The target, a response regulator transcription factor from an Anaerolineae bacterium, had this sequence: MRILLADDQLHVRSALQILLKQEPNLYVVGEASDAESLLAQARAVEPDLVLVDFELPGLRKSNLLALLHHEFPAMQIVALSGLLEMRKVALRVGADAFASKIDPPEVLVALLQSFAGTKHHVSS

The starting binder, a nanobody, had this one: QVQLQESGGGLVQAGGSLRLSCAASGSIDDDGVLTWYRQAPGKQREWVATMFSSGNTDYASSVEGRFTLSRDNAKNTVYLQMNSLKPEDTAVYYCNLFMDAKAYWGQGTQVTVSS

Co-folded model of the target and the binder:
Amino acid sequence: MRILLADDQLHVRSALQILLKQEPNLYVVGEASDAESLLAQARAVEPDLVLVDFELPGLRKSNLLALLHHEFPAMQIVALSGLLEMRKVALRVGADAFASKIDPPEVLVALLQSFAGTKHHVSS
Amino acid sequence: QVQLQESGGGLVQAGGSLRLSCAASGSIDDDGVLTWYRQAPGKQREWVATMFSSGNTDYASSVEGRFTLSRDNAKNTVYLQMNSLKPEDTAVYYCNLFMDAKAYWGQGTQVTVSS
Repeated sequence: MRILLADDQLHVRSALQILLKQEPNLYVVGEASDAESLLAQARAVEPDLVLVDFELPGLRKSNLLALLHHEFPAMQIVALSGLLEMRKVALRVGADAFASKIDPPEVLVALLQSFAGTKHHVSS
Repeated sequence: QVQLQESGGGLVQAGGSLRLSCAASGSIDDDGVLTWYRQAPGKQREWVATMFSSGNTDYASSVEGRFTLSRDNAKNTVYLQMNSLKPEDTAVYYCNLFMDAKAYWGQGTQVTVSS
């Protein structure tokens, strides 16, 4: 699964790259530090999923997420935040899922793997 | 509500130039994203160029260096200057504004580039 990382903080992007590098089926294909560069990167690399910080500078998140879904209807959007109360807002404005920065890192990995497994058979 | 009106399309010989206009009938907020798309017969619609409210621009690789966005804030209008036109640029060109999580579309203007 090809992932675009969008966060304005370099140390956050670096930590996410280290974490995701341990997963052989997850590939970080680009990075962005603001909403405009996120759109440019999404067009350039055509990722399967964007992992986007909900505090990313630039466009308001309601407009940014709606624009991404408008232009890339198959792309999945996972909102990331250090504020758990942002879950409802993120989902309301168009995120497909929400991950907390304060949860154990394996929670984020499990969430991302659930999107990577969308084609694999689920038995009842 | 915003309405968009495109103009400036037409028939031109290869190597020629056209300038498209997209005039907006309402305010574009500080979050608006204006994108030109084009669609040739039998092909999928493709993005061509984007202007952010910041004034920053981005171009598809197929048009970079030939097409230029500009705006006139007094007329609430964005222009697409198309130079060195090729037959492959033949399409209906659509102006799109994305604002308040809504897409606003113009009706489109035909550009035809003859060889």

The site was a largely helical surface where the target's L39, L59 and L67 lay among the charged E36, R43, R60 and E71. The binder's first loop, CDR1, met target residues L59, R60, N63 and L67; CDR2 faced E36, L39 and R43; and CDR3 covered N63, A66, L67 and H70 while also reaching R60. Framework residues Y37, W47 and W105 touched the target's E71, R43 and H70, respectively. Numbering is sequential along each chain and follows no antibody scheme. All structures and outcomes here are computed predictions, untested by experiment.

The first variant carried D58Y, replacing a CDR2 aspartate that formed a salt bridge with the target's R43. It scored above the starting design and became the template, the design on which further swaps were made. The tyrosine lay against target E36 and A40, suggesting that a ring covering this helix was worth more than an ion pair.

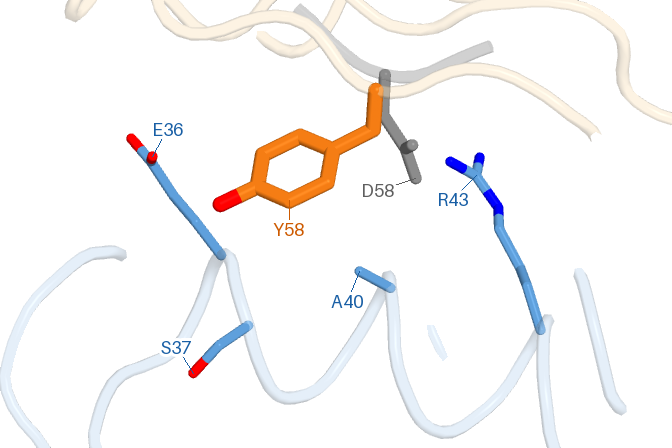
D58Y beside target E36, A40 and R43, with the old side chain gray, the new one orange and target residues blue. Here and below, any dashes link polar atoms that lie close in one sampled model; the text goes by what most predictions agree on, which may be fewer bonds.

F98R replaced the CDR3 phenylalanine that rested on target N63, A66, L67 and H70. The swap was predicted to weaken binding greatly and was dropped. No reliable pose emerged. A charged, flexible arginine was probably costly to bury against alanine and leucine.

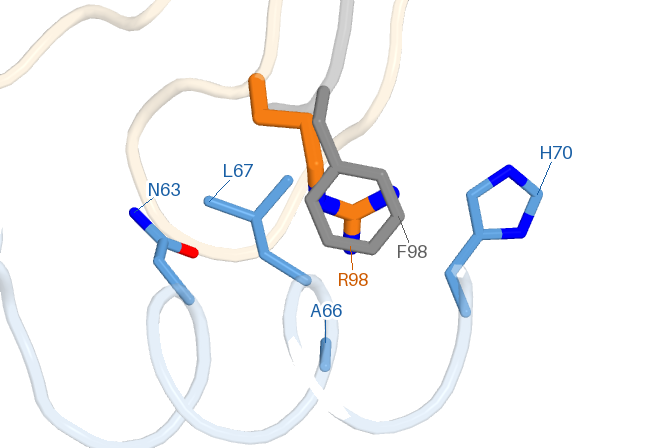
F98R with target N63, A66, L67 and H70.

N56E, F98E and D100Q came together. Binder N56 had hydrogen-bonded to target E36, F98 had covered the patch around target L67, and D100 had paired with target R60 while its backbone bonded to N63. Predicted binding was sharply reduced, and the template stayed. The pose was uncertain, but repulsion from E36, burial of a charge and loss of the salt bridge were all plausible causes.

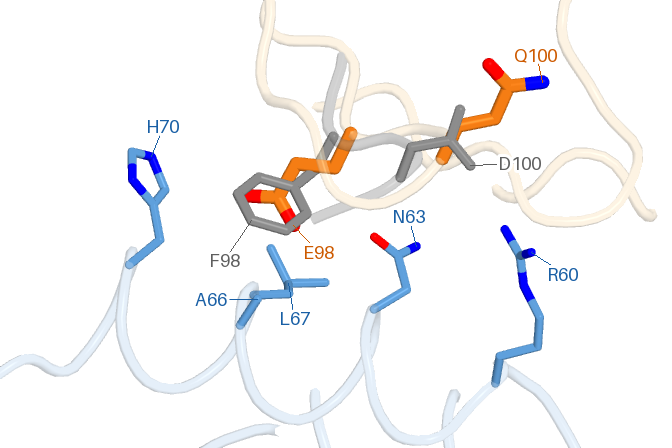
F98E and D100Q laid onto the earlier design's pose, near target R60, N63 and L67.

F52W, S54N and N56Q enlarged three CDR2 side chains. F52 had lain against target E36 and L39, while S54 and N56 had hydrogen-bonded to that same glutamate. The variant scored far below the template and could not be placed with confidence. The larger residues may together have crowded E36, though none could be blamed individually.

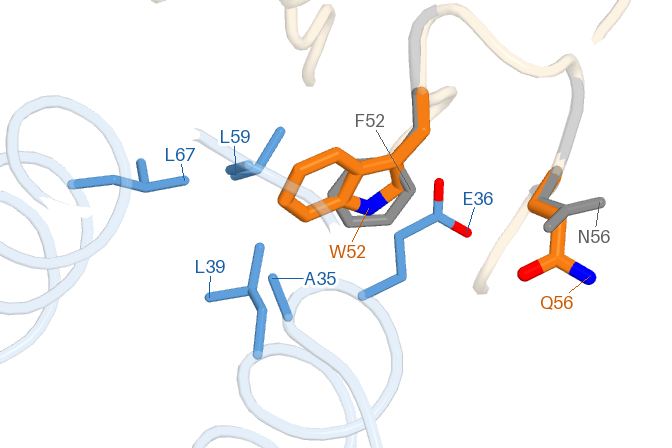
F52W and N56Q laid onto the earlier design's pose, near target A35, E36 and L39.

Another variant combined D29S, D31F and Y58D. Both CDR1 aspartates had formed salt bridges with target R60, with D31 also touching target L59 and N63, and Y58 had covered target E36 and A40. The set was predicted to be strongly deleterious and gave no dependable pose. Undoing the earlier gain at binder position 58 probably added to any cost of removing the charges facing R60.

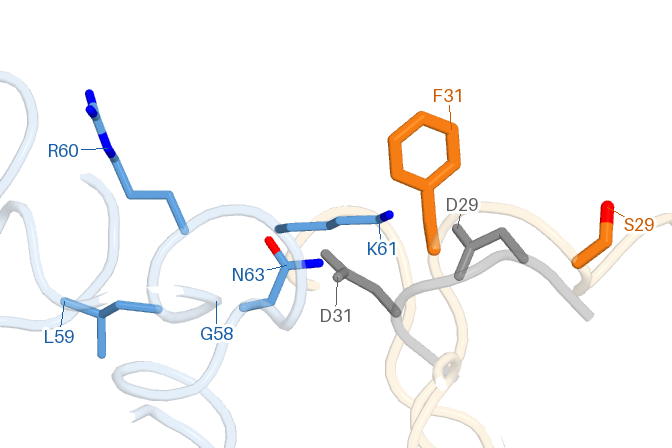
D31F and D29S with target L59, R60, K61 and N63.

D31H was tried alone. Besides its salt bridge, the aspartate had packed against target L59 and R60, bonded to the backbone of R60, and used its own backbone to bond to target N63. The swap was predicted to diminish binding severely. Histidine kept all these contacts except the salt bridge, and binder D100 lost its backbone bond to N63. In this arrangement of the loop, the negative charge seemed to matter.

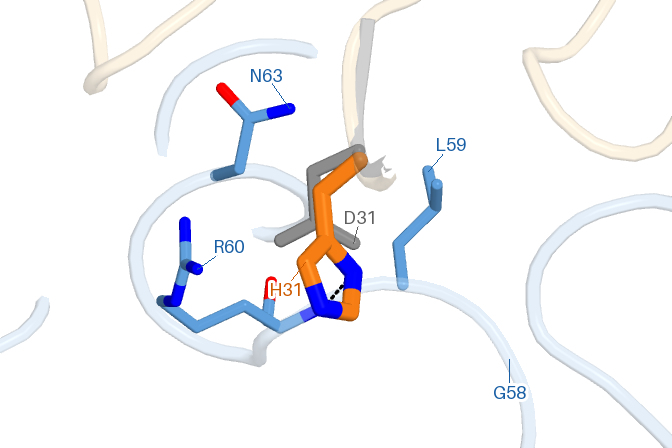
D31H with target L59, R60 and N63.

D31Y, F52W and F98H altered all three loops. D31 had paired with target R60, F52 had touched target E36 and L39, and F98 had rested on target N63, A66, L67 and H70. Predicted binding was improved, and this variant became the template.

Y31 now leaned on target K61, and the broader W52 added target A35 and S62 to its contacts. H98 left H70 but kept the remaining packing and gained a hydrogen bond to N63. Elsewhere, binder Y37 and W47 settled against target E71, and N56 against target E36, while V33 left target L59 and the salt bridges from D29 and D100 to target R60 disappeared. Wider packing and the new hydrogen bond apparently outweighed the ion pairs, though the gain could be assigned only to the set.

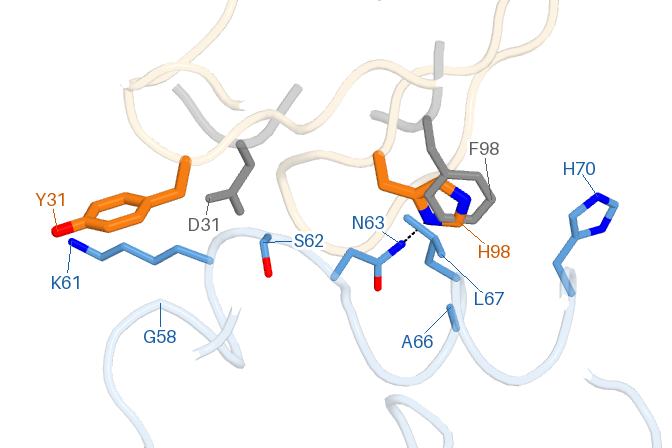
F98H and D31Y with target K61, N63, A66, L67 and H70.

H98F restored phenylalanine where histidine had bonded to target N63 and packed against N63, A66 and L67. It scored far below the template, so H98 stayed. The phenyl ring regained target H70, and binder A101 rested on N63, but the side-chain hydrogen bond was gone. Binder K102 also lost its backbone bond to N63, and W47 parted from target E71. This single swap suggested that the template relied on a ring able both to pack and to bond with N63.

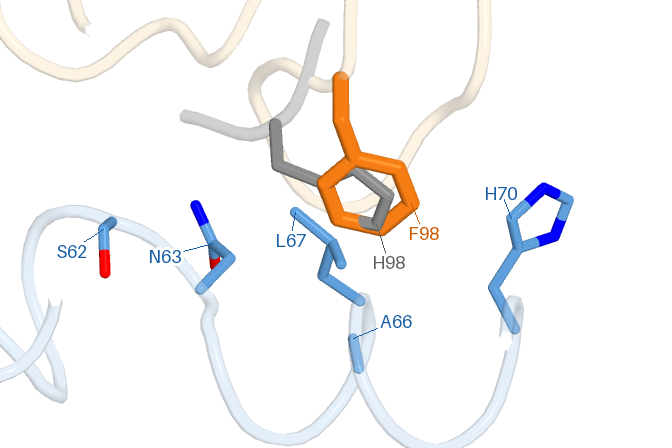
H98F with target N63, A66, L67 and H70.

D29M changed a CDR1 residue that no longer had a steady partner on the target. It was predicted to weaken binding and was not kept. Methionine found no partner either, yet contacts shifted. Binder V33 and W52 gained target L59, and A101 bonded to target N63, while Y31, W52 and S54 lost the target's K61, S62 and E36, respectively. Direct contacts did not explain the result; an effect on loop shape was possible.

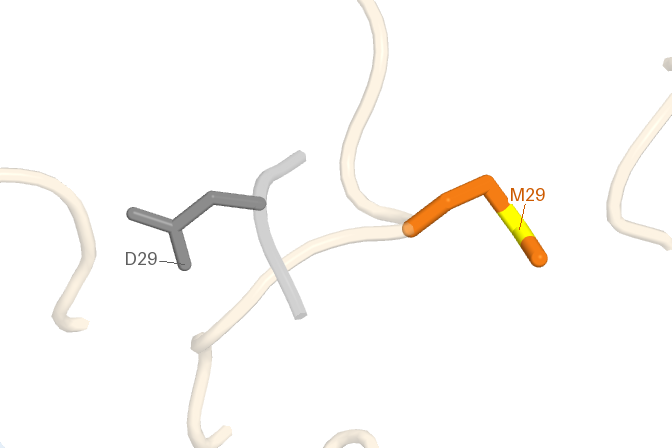
D29M, with the old binder laid onto the new pose and no target residue close enough to be drawn.

S54V, Y58Q and A101I followed. In the template, S54 and Y58 both hydrogen-bonded to target E36, Y58 also covered target A40, and A101 only grazed target N63. Predicted binding was greatly reduced, with no trustworthy pose. Valine lacks serine's hydroxyl and glutamine lacks tyrosine's ring, so the fit around E36 may have suffered, although the bulkier isoleucine could also have contributed.

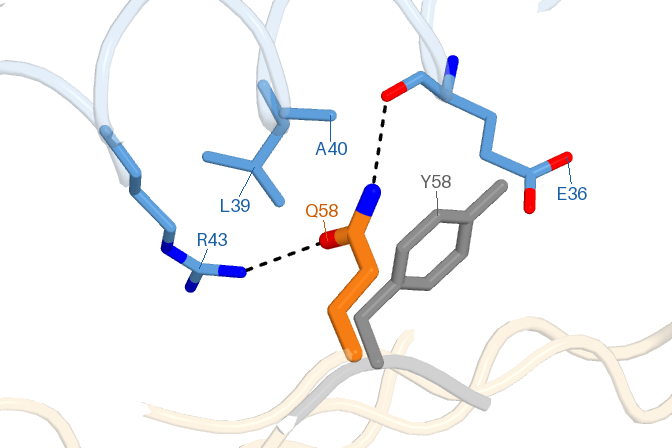
Y58Q with target E36, L39, A40 and R43.

Y58Q was then combined with H98Y and K102R. Y58 had met target E36 and A40, while H98 had bonded to target N63 through its side chain and K102 through its backbone. This variant scored below the template. Q58 bonded to target R43 and the backbone of E36, and R102 preserved the backbone bond. Y98 packed where histidine had but made no hydrogen bond, and binder Y31 and W52 lost target K61 and S62. The new polar contacts apparently did not repay these losses.

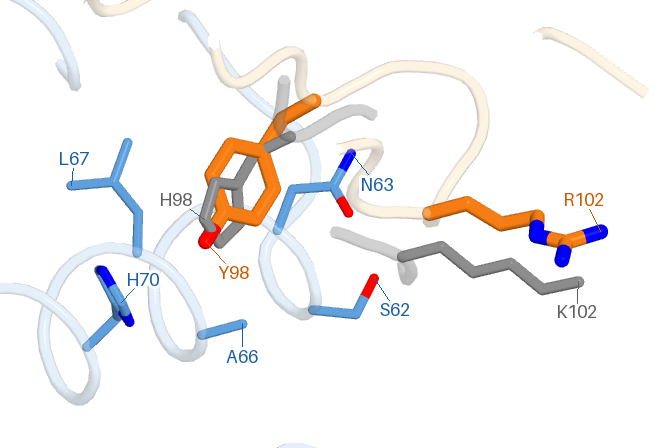
H98Y and K102R with target N63, A66, L67 and H70.

W52F, Y58D and K102T replaced the tryptophan spanning target A35, E36, L39 and S62, the tyrosine on target E36 and A40, and the lysine whose backbone held target N63. Together they were predicted to diminish binding greatly. F52 touched target E36, L39 and L59 but missed A35 and S62. D58 merely brushed target A40 and R43 without recovering its original salt bridge, and T102 made no lasting contact. Thinner aromatic coverage was a likely part of the cost.

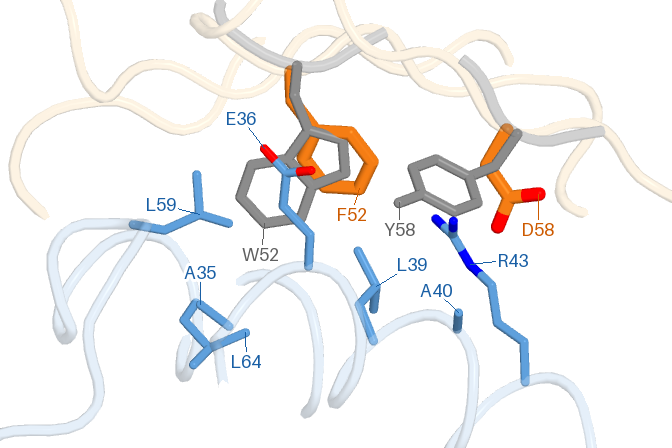
W52F and Y58D with target A35, E36, L39, A40 and R43.

In the variant D29F, N56S and Y58R, the first swap fell on a residue without steady contacts, and the others on hydrogen-bond partners of target E36. The combination was predicted to be highly deleterious, and its pose remained unresolved. Arginine might seem a natural partner for glutamate, but any attraction apparently failed to offset the lost ring, the shorter residue at 56 or the change in CDR1.

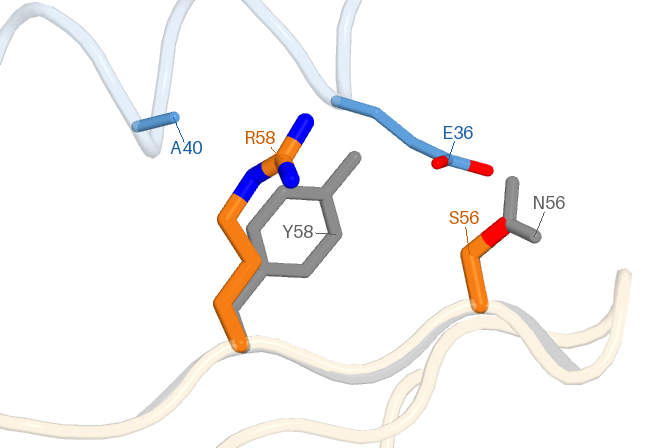
Y58R and N56S laid onto the earlier design's pose, near target E36 and A40.

T35P replaced a binder threonine at the end of CDR1 that only lightly touched target R43 and L67. It scored far below the template and yielded no convincing complex. Proline restricts the backbone and lacks an amide hydrogen, so it may have distorted the strand supporting the binding face.

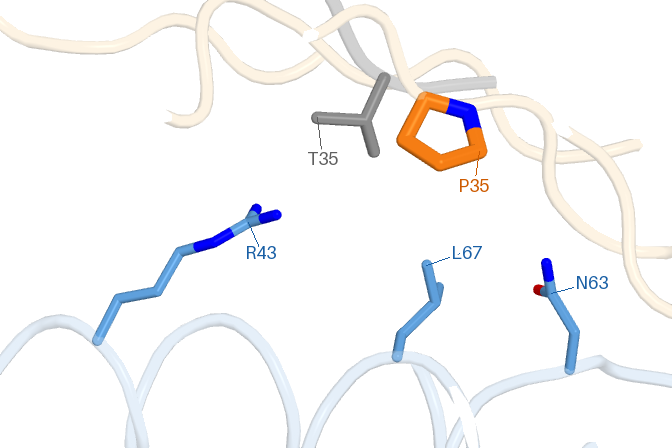
T35P with target R43, N63 and L67.

W52F, Y58D and H98F removed the rings lying over target L39 and A40 and the histidine bonded to target N63, leaving Y31 as the only change from the start. Predicted binding was much reduced, and no pose was reliable. The tyrosine at binder position 31 thus seemed unable to sustain the template's advantage without the other swaps.

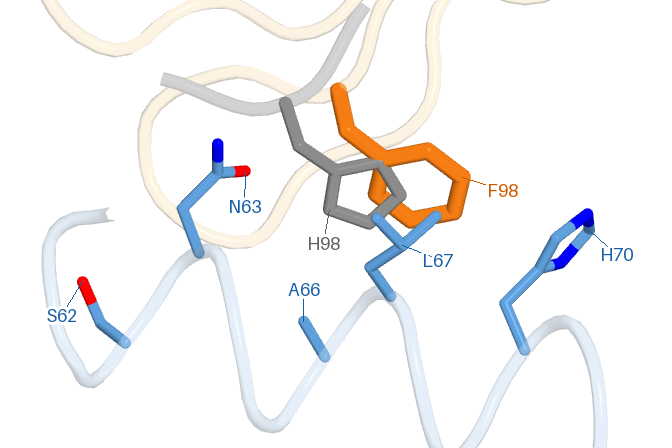
H98F with target S62, N63, A66, L67 and H70.

T35H returned to the binder threonine that skirted target R43 and L67. The swap was predicted to weaken binding severely, and the binder could not be placed reliably. Since proline had fared similarly, the position probably needed a compact residue suited to a strand, a role that its faint target contacts did not reveal.

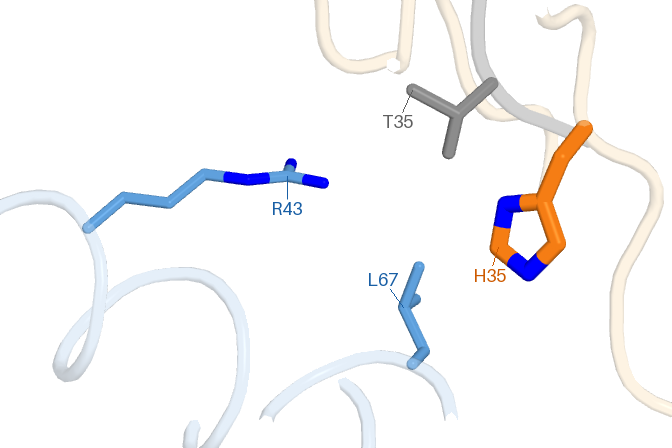
T35H with target R43 and L67.

N56Y put a large ring in place of the asparagine that hydrogen-bonded to and packed against target E36. The variant scored far below the template, without a credible pose. Every variant that altered this position had lost ground, though only this one isolated it. Asparagine's particular reach and bonding geometry likely suited the space beside E36.

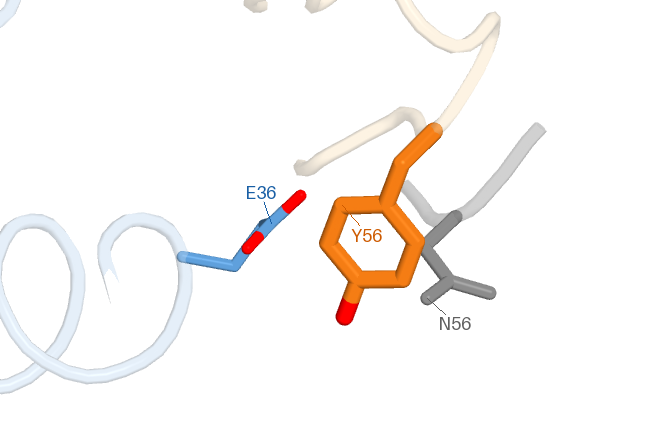
N56Y with target E36.

The best design overall carried D31Y, F52W, D58Y and F98H, and it scored far above the start. Its sequence was: QVQLQESGGGLVQAGGSLRLSCAASGSIDDYGVLTWYRQAPGKQREWVATMWSSGNTYYASSVEGRFTLSRDNAKNTVYLQMNSLKPEDTAVYYCNLHMDAKAYWGQGTQVTVSS

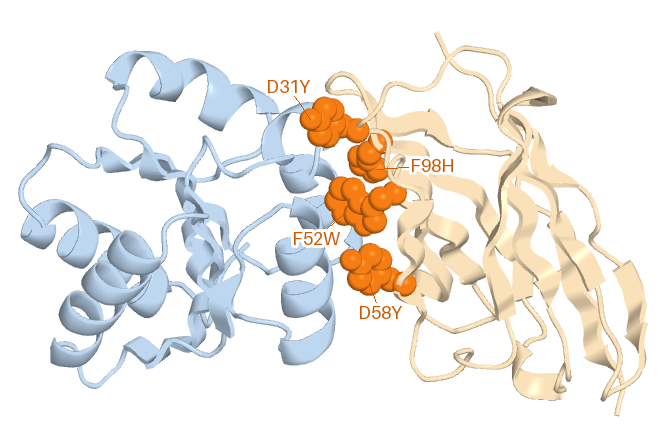
The whole final complex, with the target pale blue, the binder pale orange and the side chains changed by D31Y, F52W, D58Y and F98H as orange spheres.

The predictions favored a binder that laid aromatic rings over the target's helices and offered neutral hydrogen-bond partners to its E36 and N63. In CDR2, that meant a broad tryptophan at 52 across target A35, E36, L39 and S62, a tyrosine at 58 over target A40, and short polar residues, S54 and N56, joining that tyrosine around E36. In CDR3, it meant histidine at 98, packing against target A66 and L67 while bonding to N63, helped by the backbone of binder K102. Single swaps supported N56, Y58 and H98 most directly, whereas W52 and Y31, the latter resting on target K61, were favored only as part of a set. Binder V33, Y37, W47, T50 and W105 completed the modelled interface at target R43, L67, H70 and E71, but were never varied.

The predictions disfavored charged residues at binder position 98 and, once the other rings were in place, a ring there that missed the bond to N63. They also went against a bulky ring at 56, a return to aspartate at 58, and the swaps tried at D29 and T35, even though those two residues hardly met the target in the best design. Salt bridges to target R60 appeared dispensable only when new packing and hydrogen bonding took their place.